Nanobody designs against the flagellar secretion chaperone FliS

The nanobody covers a helical surface of bacterial FliS, where nonpolar side chains and a tyrosine lie among charged residues. All structures and binding outcomes here come from computational prediction, and none is measured.

Target sequence: MQNPQEVYMKKWLETASPVEIVIALYEKMESLLKDIVEMYEKEGENRDTKKEVELANRVSEILYYLKGTLDMKRGGEVAKNLNQFYGICISQLSKAMAEKNLELYKDLLKAIGEMKDAWQEVRKKTG

Starting nanobody: QVQLQESGGGLVAAGGSLRLSCAASGNTFSRLVMGWYRQAPGKERELVASISAYGSTLYADSVKGRFTISRDNAKNTVYLAMASLKPEDTAVYYCAAARFEYKLTAILFRLLLDYWGQGTQVTVSS

In silico complex, binder last:
């Protein structure tokens, strides 16, 4: 049987920090957007548009989740800036879908990647 | 590149027990959050239980005390032991996985979900 100290340490180690969860969500969005971009580049008009909508809707859900979890009361300018960033991302995604516009998807992917890099720097400084 | 295959479904009388298994392909099983969803006819899929890479579990309120999720990393297999089964537990049960090691809320598990199984039918007769 595990001793009580080992059980306690294991449970403590199981808890992901908020920044690790945020980075995981960004990585998921990146993966989904990369799949959409590859679909456009490799399949063009023959692409599975039902699959594209499914992938884009998952990105939208993640953006709304991240925007909804912001602490606007305590987060100051950082929360305000992130809130604005997520709003822009949601708008860009909607436009990319409506216009079937590969370049808008690529722009969004780049922006998500750059913000992910910023979160990874936050993790380094706090880890 | 992970494939999930469920087994162990079937017909069981109310009050009975059943154990579902889900075998995962590949060498990343030990770093996945694993879970079980179910979908009754005409209903949305709902998370039944999940287990982190380190054994931390989450259960839907409707199954607490009756269902137990467990994992065997050596066999790349997750299990759902179901006891005190009720007709309302009748559903297709799906194995699911996310590439994340730590405990997740039900919402986060769904958002980070990477893999689904094909499903196995559980029918509980009244």
């Amino acid at each position: 049987m595990q001793n009580p100290q080992e059980v306690y340490m294991k449970k403590w180690l199981e808890t992901a920090s908020p920044v690790e969860i945020v980075i995981a969500l960004y990585e998921k969005m990146e993966s989904l957007l990369k799949d959409i971009v590859e679909m456009y580049e490799k399949e063009g008009e023959n692409r599975d548009t039902k699959k594209e909508v499914e992938l884009a809707n998952r990105v939208s859900e993640i953006l709304y989740y991240l925007k909804g979890t912001l602490d606007m009361k305590r987060g100051g300018e950082v929360a305000k800036n992130l809130n604005q960033f997520y709003g822009i991302c949601i708008s860009q995604l909607s436009k990319a879908m409506a216009e079937k516009n590969l370049e808008l998807y690529k722009d969004l992917l780049k922006a998500i990647g750059e913000m992910k890099d910023a979160w990874q720097e936050v993790r380094k400084k706090t880890g | 590149q992970v494939q999930l295959q469920e087994s162990g479904g079937g017909l069981v009388a109310a009050g009975g027990s059943l154990r579902l298994s889900c075998a995962a392909s590949g060498n990343t099983f030990s770093r996945l959050v694993m879970g079980w969803y179910r979908q009754a006819p005409g209903k949305e899929r709902e998370l039944v239980a999940s287990i982190s890479a380190y054994g931390s579990t989450l259960y839907a309120d409707s199954v607490k005390g009756r269902f137990t999720i467990s994992r065997d990393n050596a066999k790349n297999t997750v299990y759902l032991a179901m006891a005190s089964l009720k007709p309302e537990d009748t559903a297709v049960y799906y194995c699911a996985a996310a590439r994340f090691e730590y405990k997740l809320t039900a919402i986060l598990f769904r958002l980070l979900l990477d893999y689904w199984g094909q499903g196995t039918q559980v029918t509980v007769s009244s």

Numbering is sequential along each chain rather than by an antibody scheme. The starting nanobody meets FliS through CDR3. Its Phe100, Tyr102, Ile107, Leu108, Leu111 and Leu112 rest against the target, and the Leu113 backbone hydrogen-bonds to target Arg58. Binder Arg110 and Asp114 form salt bridges with target Glu61 and Lys28, respectively, while binder Arg99 sits near the like-charged Lys28.

Every mutation is in the binder. Each design is built on and compared with the reference, meaning the best design so far.

Design 1. S56G with L111Y gives a large loss in predicted affinity. Ser56, in CDR2, has no lasting target contact, whereas Leu111 nestles among target Leu25, Glu61, Ile62 and Tyr65. The variant has no reliable pose. A rigid, polar-tipped ring may fit that space poorly, but the two mutations are not separated, and neither is kept.

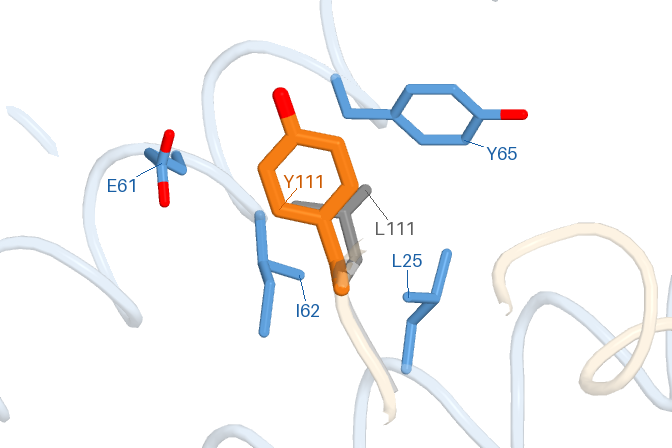
L111Y beside target Leu25, Glu61, Ile62 and Tyr65, with the old side chain gray, the new one orange and target residues blue. Dashes in these pictures mark polar contacts in a single prediction; the text goes by what most predictions agree on, which may be fewer bonds.

Design 2. For L112T with L113I, the predicted binding outlook is strongly negative. In the reference, Leu112 covers target Ala24 and Leu25, and the Leu113 backbone bonds to target Arg58. The variant cannot be placed with confidence. Threonine is shorter and more polar than leucine, so it plausibly covers that nonpolar patch less well. The reference stands.

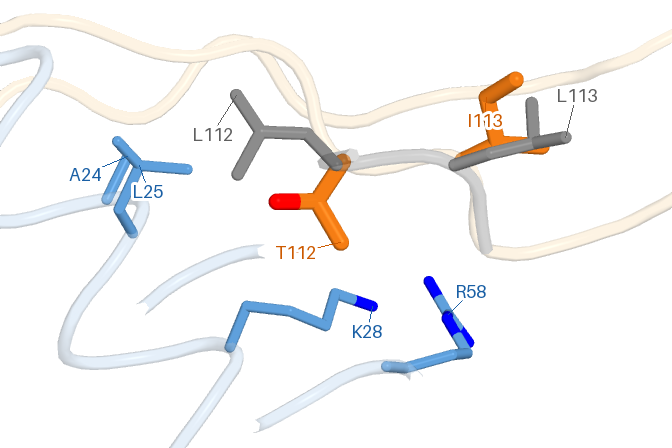
L112T and L113I with target Ala24, Leu25, Lys28 and Arg58.

Design 3. If the binder takes Y54G, L108V and L113I, its complex with FliS is expected to form more readily. Position 54, in CDR2, holds no consistent contact before or after. Val108 keeps leucine's contacts with target Ile21 and Tyr65 but no longer reaches Leu25, and Ile113 retains the backbone bond to target Arg58. These contacts do not explain the gain or single out a mutation. All three enter the reference, and the tolerance of Ile113 points suspicion in design 2 toward L112T.

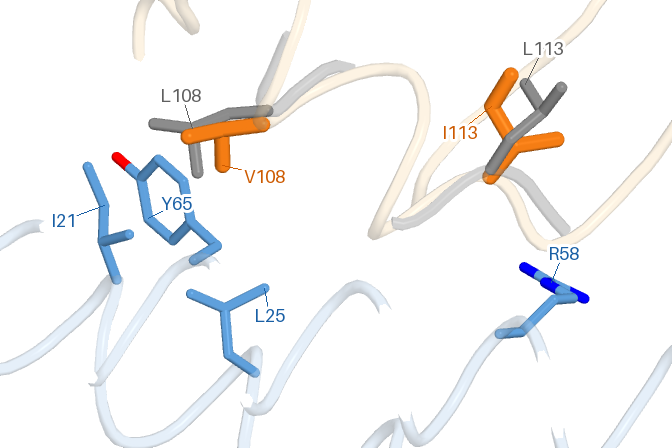
L108V and L113I with target Ile21, Leu25, Arg58 and Tyr65.

Design 4. The form with V33T and I113V is predicted to perform worse than the reference. Position 33, in CDR1, has no regular contact with FliS as either residue, and Val113 still bonds to target Arg58 through its backbone. The contacts leave the loss unexplained, and the pair is dropped.

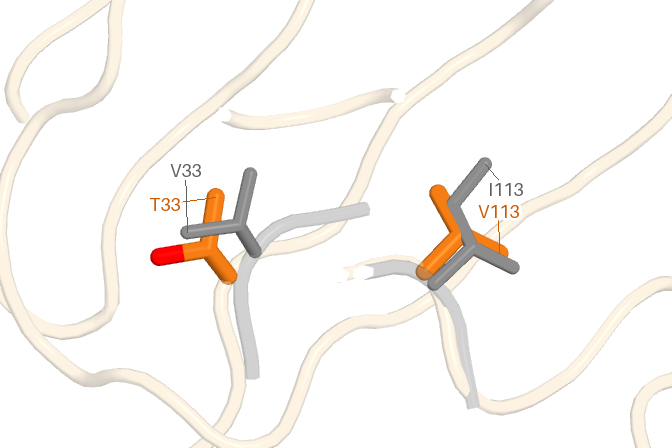
I113V and V33T, with no target residue near enough to be drawn.

Design 5. For the F100M, L111M and L112V variant, computed affinity falls sharply. In the reference, Phe100 lies against target Glu20, Ile21 and Ala24, while Leu111 and Leu112 both touch target Leu25. No dependable pose emerges for the variant. Losing a broad ring and shortening residue 112 could each weaken the nonpolar packing, but with three changes the cause is uncertain. None is kept.

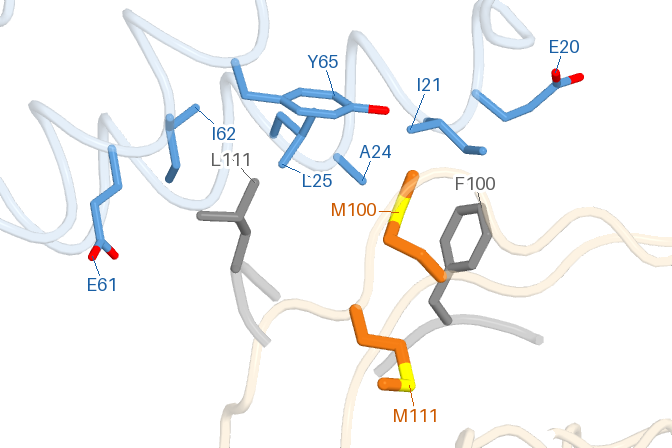
L111M and F100M with target Glu20, Ile21, Ala24, Leu25, Glu61, Ile62 and Tyr65.

Design 6. Introduced into the reference, L111F loosens predicted binding. Phenylalanine meets the same target residues as leucine: Leu25, Glu61, Ile62 and Tyr65. Since both side chains are hydrophobic, the likely difficulty is shape, with a flat, bulkier ring settling less comfortably. Leu111 stays.

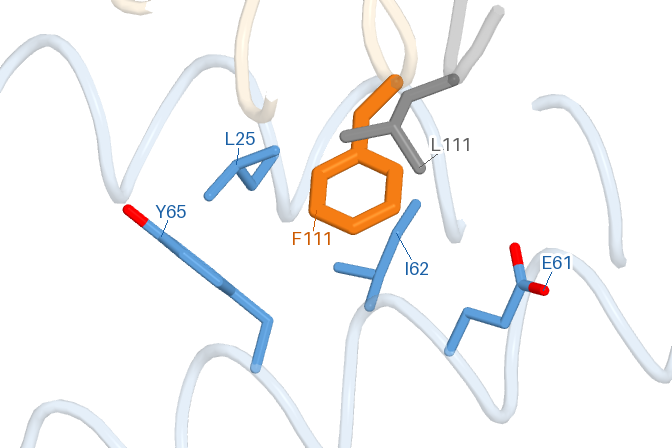
L111F among target Leu25, Glu61, Ile62 and Tyr65.

Design 7. L111M leaves predicted affinity about level with the reference. Methionine keeps the contacts with target Leu25, Glu61, Ile62 and Tyr65, probably because it is flexible and close to leucine in volume. This suggests that the loss in design 5 involves F100M, L112V or the combination. Leucine remains in the reference.

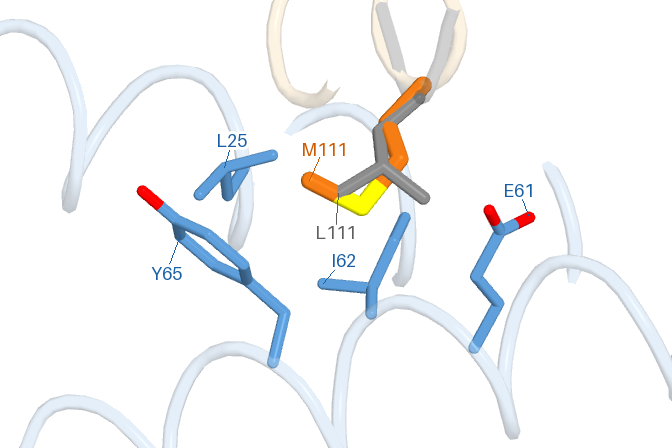
L111M among target Leu25, Glu61, Ile62 and Tyr65.

Design 8. For V33T with T105D, the computed binding outlook is positive. Position 33 still makes no lasting contact. In CDR3, Thr105 has none either, while its replacement Asp105 just grazes target Tyr65, which is too little to explain the gain. V33T now appears in both a loss and a gain, so its own effect is unknown. Both mutations are carried forward.

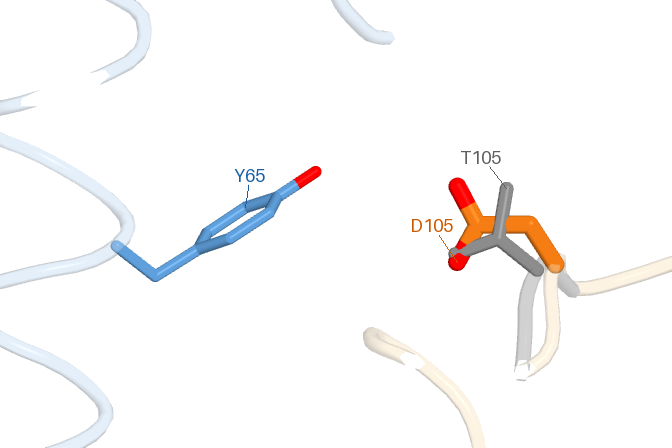
T105D near target Tyr65.

Design 9. With L111A, L112F and I113L, the complex is expected to form far less readily. In the reference, the two leucines flank target Leu25, and the Ile113 backbone bonds to target Lys28 and Arg58. The variant's placement is too uncertain to assign contacts. Alanine may leave a gap at 111 and phenylalanine may crowd 112, though neither is tested alone. The reference is unchanged.

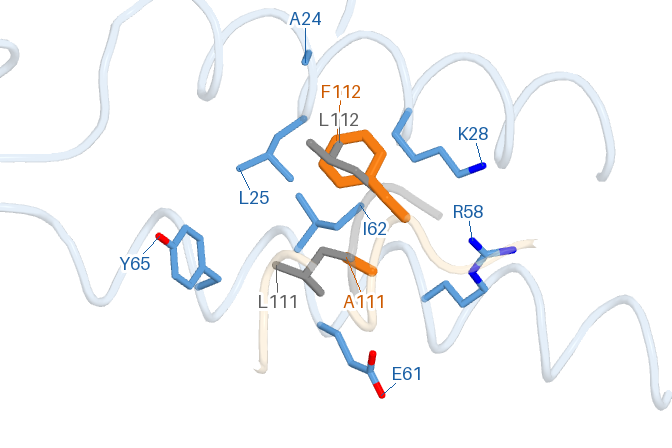
L111A and L112F with target Ala24, Leu25, Lys28, Arg58, Glu61, Ile62 and Tyr65.

Design 10. The Y102F form performs worse than the reference in the prediction. Tyr102 touches target Glu14 and Ala16 in the starting design but has no persistent contact in the current reference, and neither does Phe102. Elsewhere, binder Leu112 gains contact with target Lys28. Nothing here shows why removing the hydroxyl is costly, and the mutation is discarded.

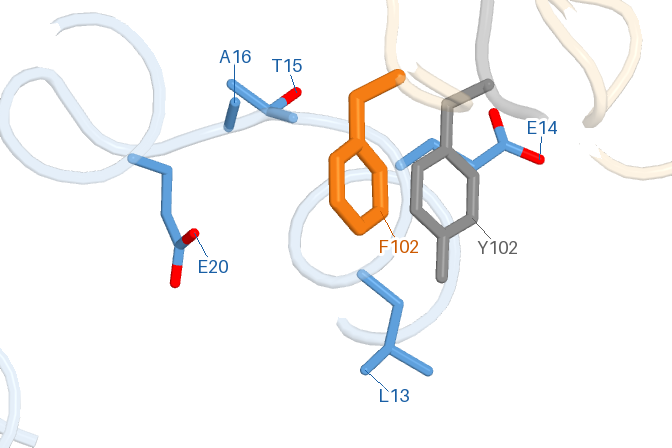
Y102F with target Leu13, Glu14, Thr15, Ala16 and Glu20.

Design 11. For the L111W variant, predicted affinity drops steeply. Leucine's fit among target Leu25, Glu61, Ile62 and Tyr65 gives way to a complex with no trustworthy pose. Read alongside phenylalanine and methionine, this suggests a site that accepts a medium aliphatic chain and has too little room for rings. Leu111 is retained.

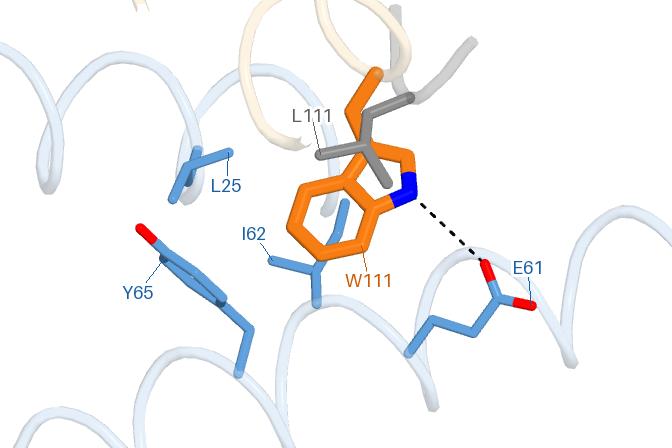
L111W among target Leu25, Glu61, Ile62 and Tyr65.

Design 12. Built into the reference, Y102G tightens predicted binding. Neither tyrosine nor glycine holds a stable target contact here, but the binder shifts its pose. Removing the ring or freeing the backbone may let CDR3 settle differently, which Y102F would not offer, although the contacts cannot confirm this. Gly102 joins the reference.

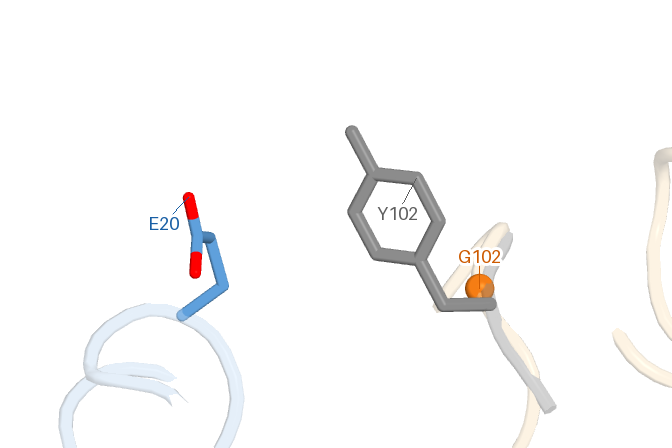
Y102G near target Glu20.

Design 13. D114S brings a loss in predicted affinity. Asp114 forms a salt bridge with target Lys28, whereas Ser114 makes only a hydrogen bond to it. The lysine therefore seems to prefer a negatively charged partner to a neutral hydroxyl. Asp114 stays.

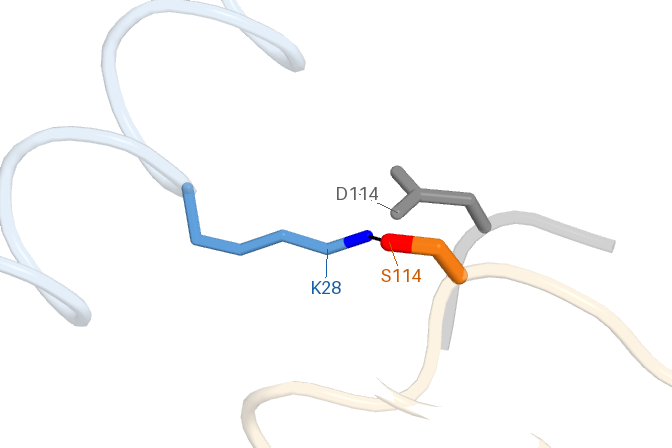
D114S beside target Lys28.

Design 14. For L104G, the predicted binding outlook is negative. Leu104, in CDR3, leans on target Ile21, and glycine scarcely reaches it. Lost hydrophobic contact is the likely cost, perhaps along with a looser loop. Leu104 is kept.

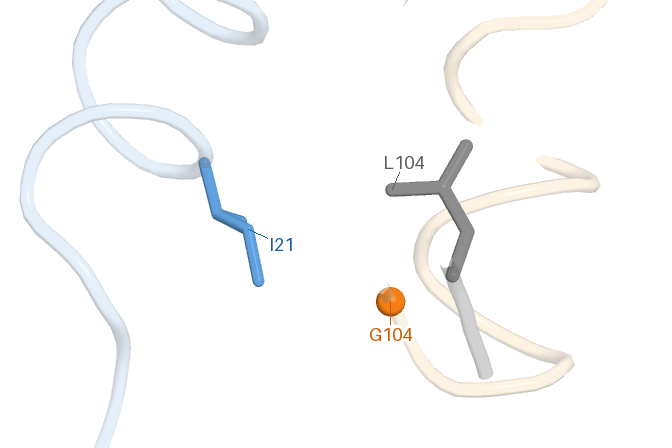
L104G beside target Ile21.

Design 15. If the binder takes F100I, L104M and D105G, the complex is expected to form much less readily. In the reference, Phe100 spans target Glu20, Ile21 and Ala24, Leu104 also meets Ile21, and Asp105 brushes target Tyr65. The variant finds no convincing pose. Altering both residues over Ile21 may undo the packing there, but no single mutation can be blamed, and none is adopted.

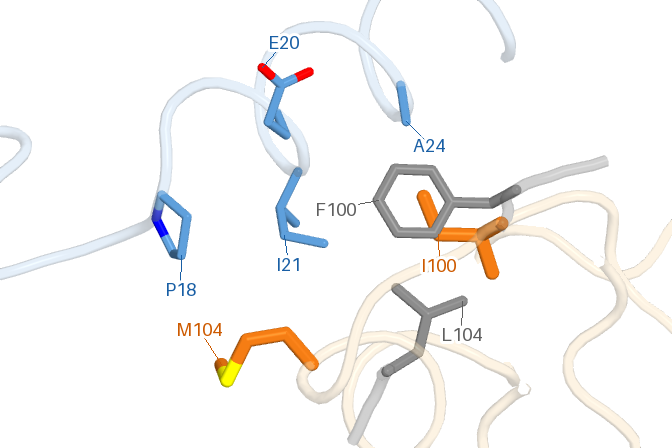
F100I and L104M with target Pro18, Glu20, Ile21 and Ala24.

The best design overall is design 12, which carries V33T, Y54G, Y102G, T105D, L108V and L113I. It is predicted to bind far better than the starting nanobody, with a confidently modelled interface.

Final nanobody: QVQLQESGGGLVAAGGSLRLSCAASGNTFSRLTMGWYRQAPGKERELVASISAGGSTLYADSVKGRFTISRDNAKNTVYLAMASLKPEDTAVYYCAAARFEGKLDAIVFRLLIDYWGQGTQVTVSS

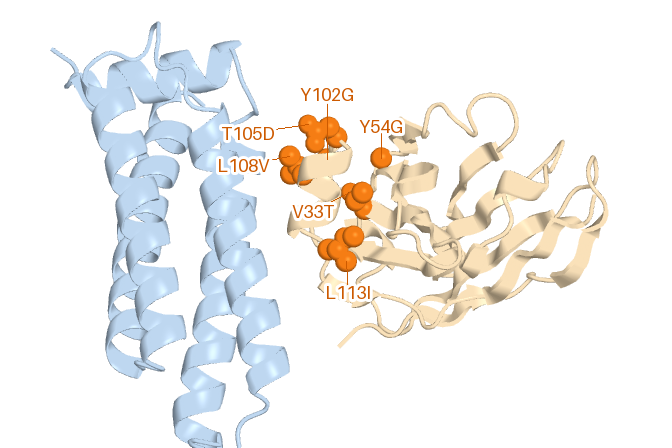
The whole final complex, with FliS pale blue, the nanobody pale orange and side chains that differ from the start as orange spheres.

On this surface, the predictions favor a hydrophobic CDR3 with polar anchors. Binder position 111 suits leucine or methionine among target Leu25, Glu61, Ile62 and Tyr65. Binder Phe100, Leu104 and Val108 cover target Ile21, with Val108 and Ile107 also meeting target Tyr65, while binder Leu112 lies across target Ala24, Leu25 and Lys28. Position 114 favors an acidic side chain facing target Lys28, and Ile113 holds target Arg58 through its backbone. At 102, glycine is preferred to either ring tried.

The predictions argue against aromatic side chains at 111, glycine at 104 and loss of the charge at 114. They also favor leaving Phe100 and Leu112 in place, since every design that replaces either fares far worse, though always in company with other mutations.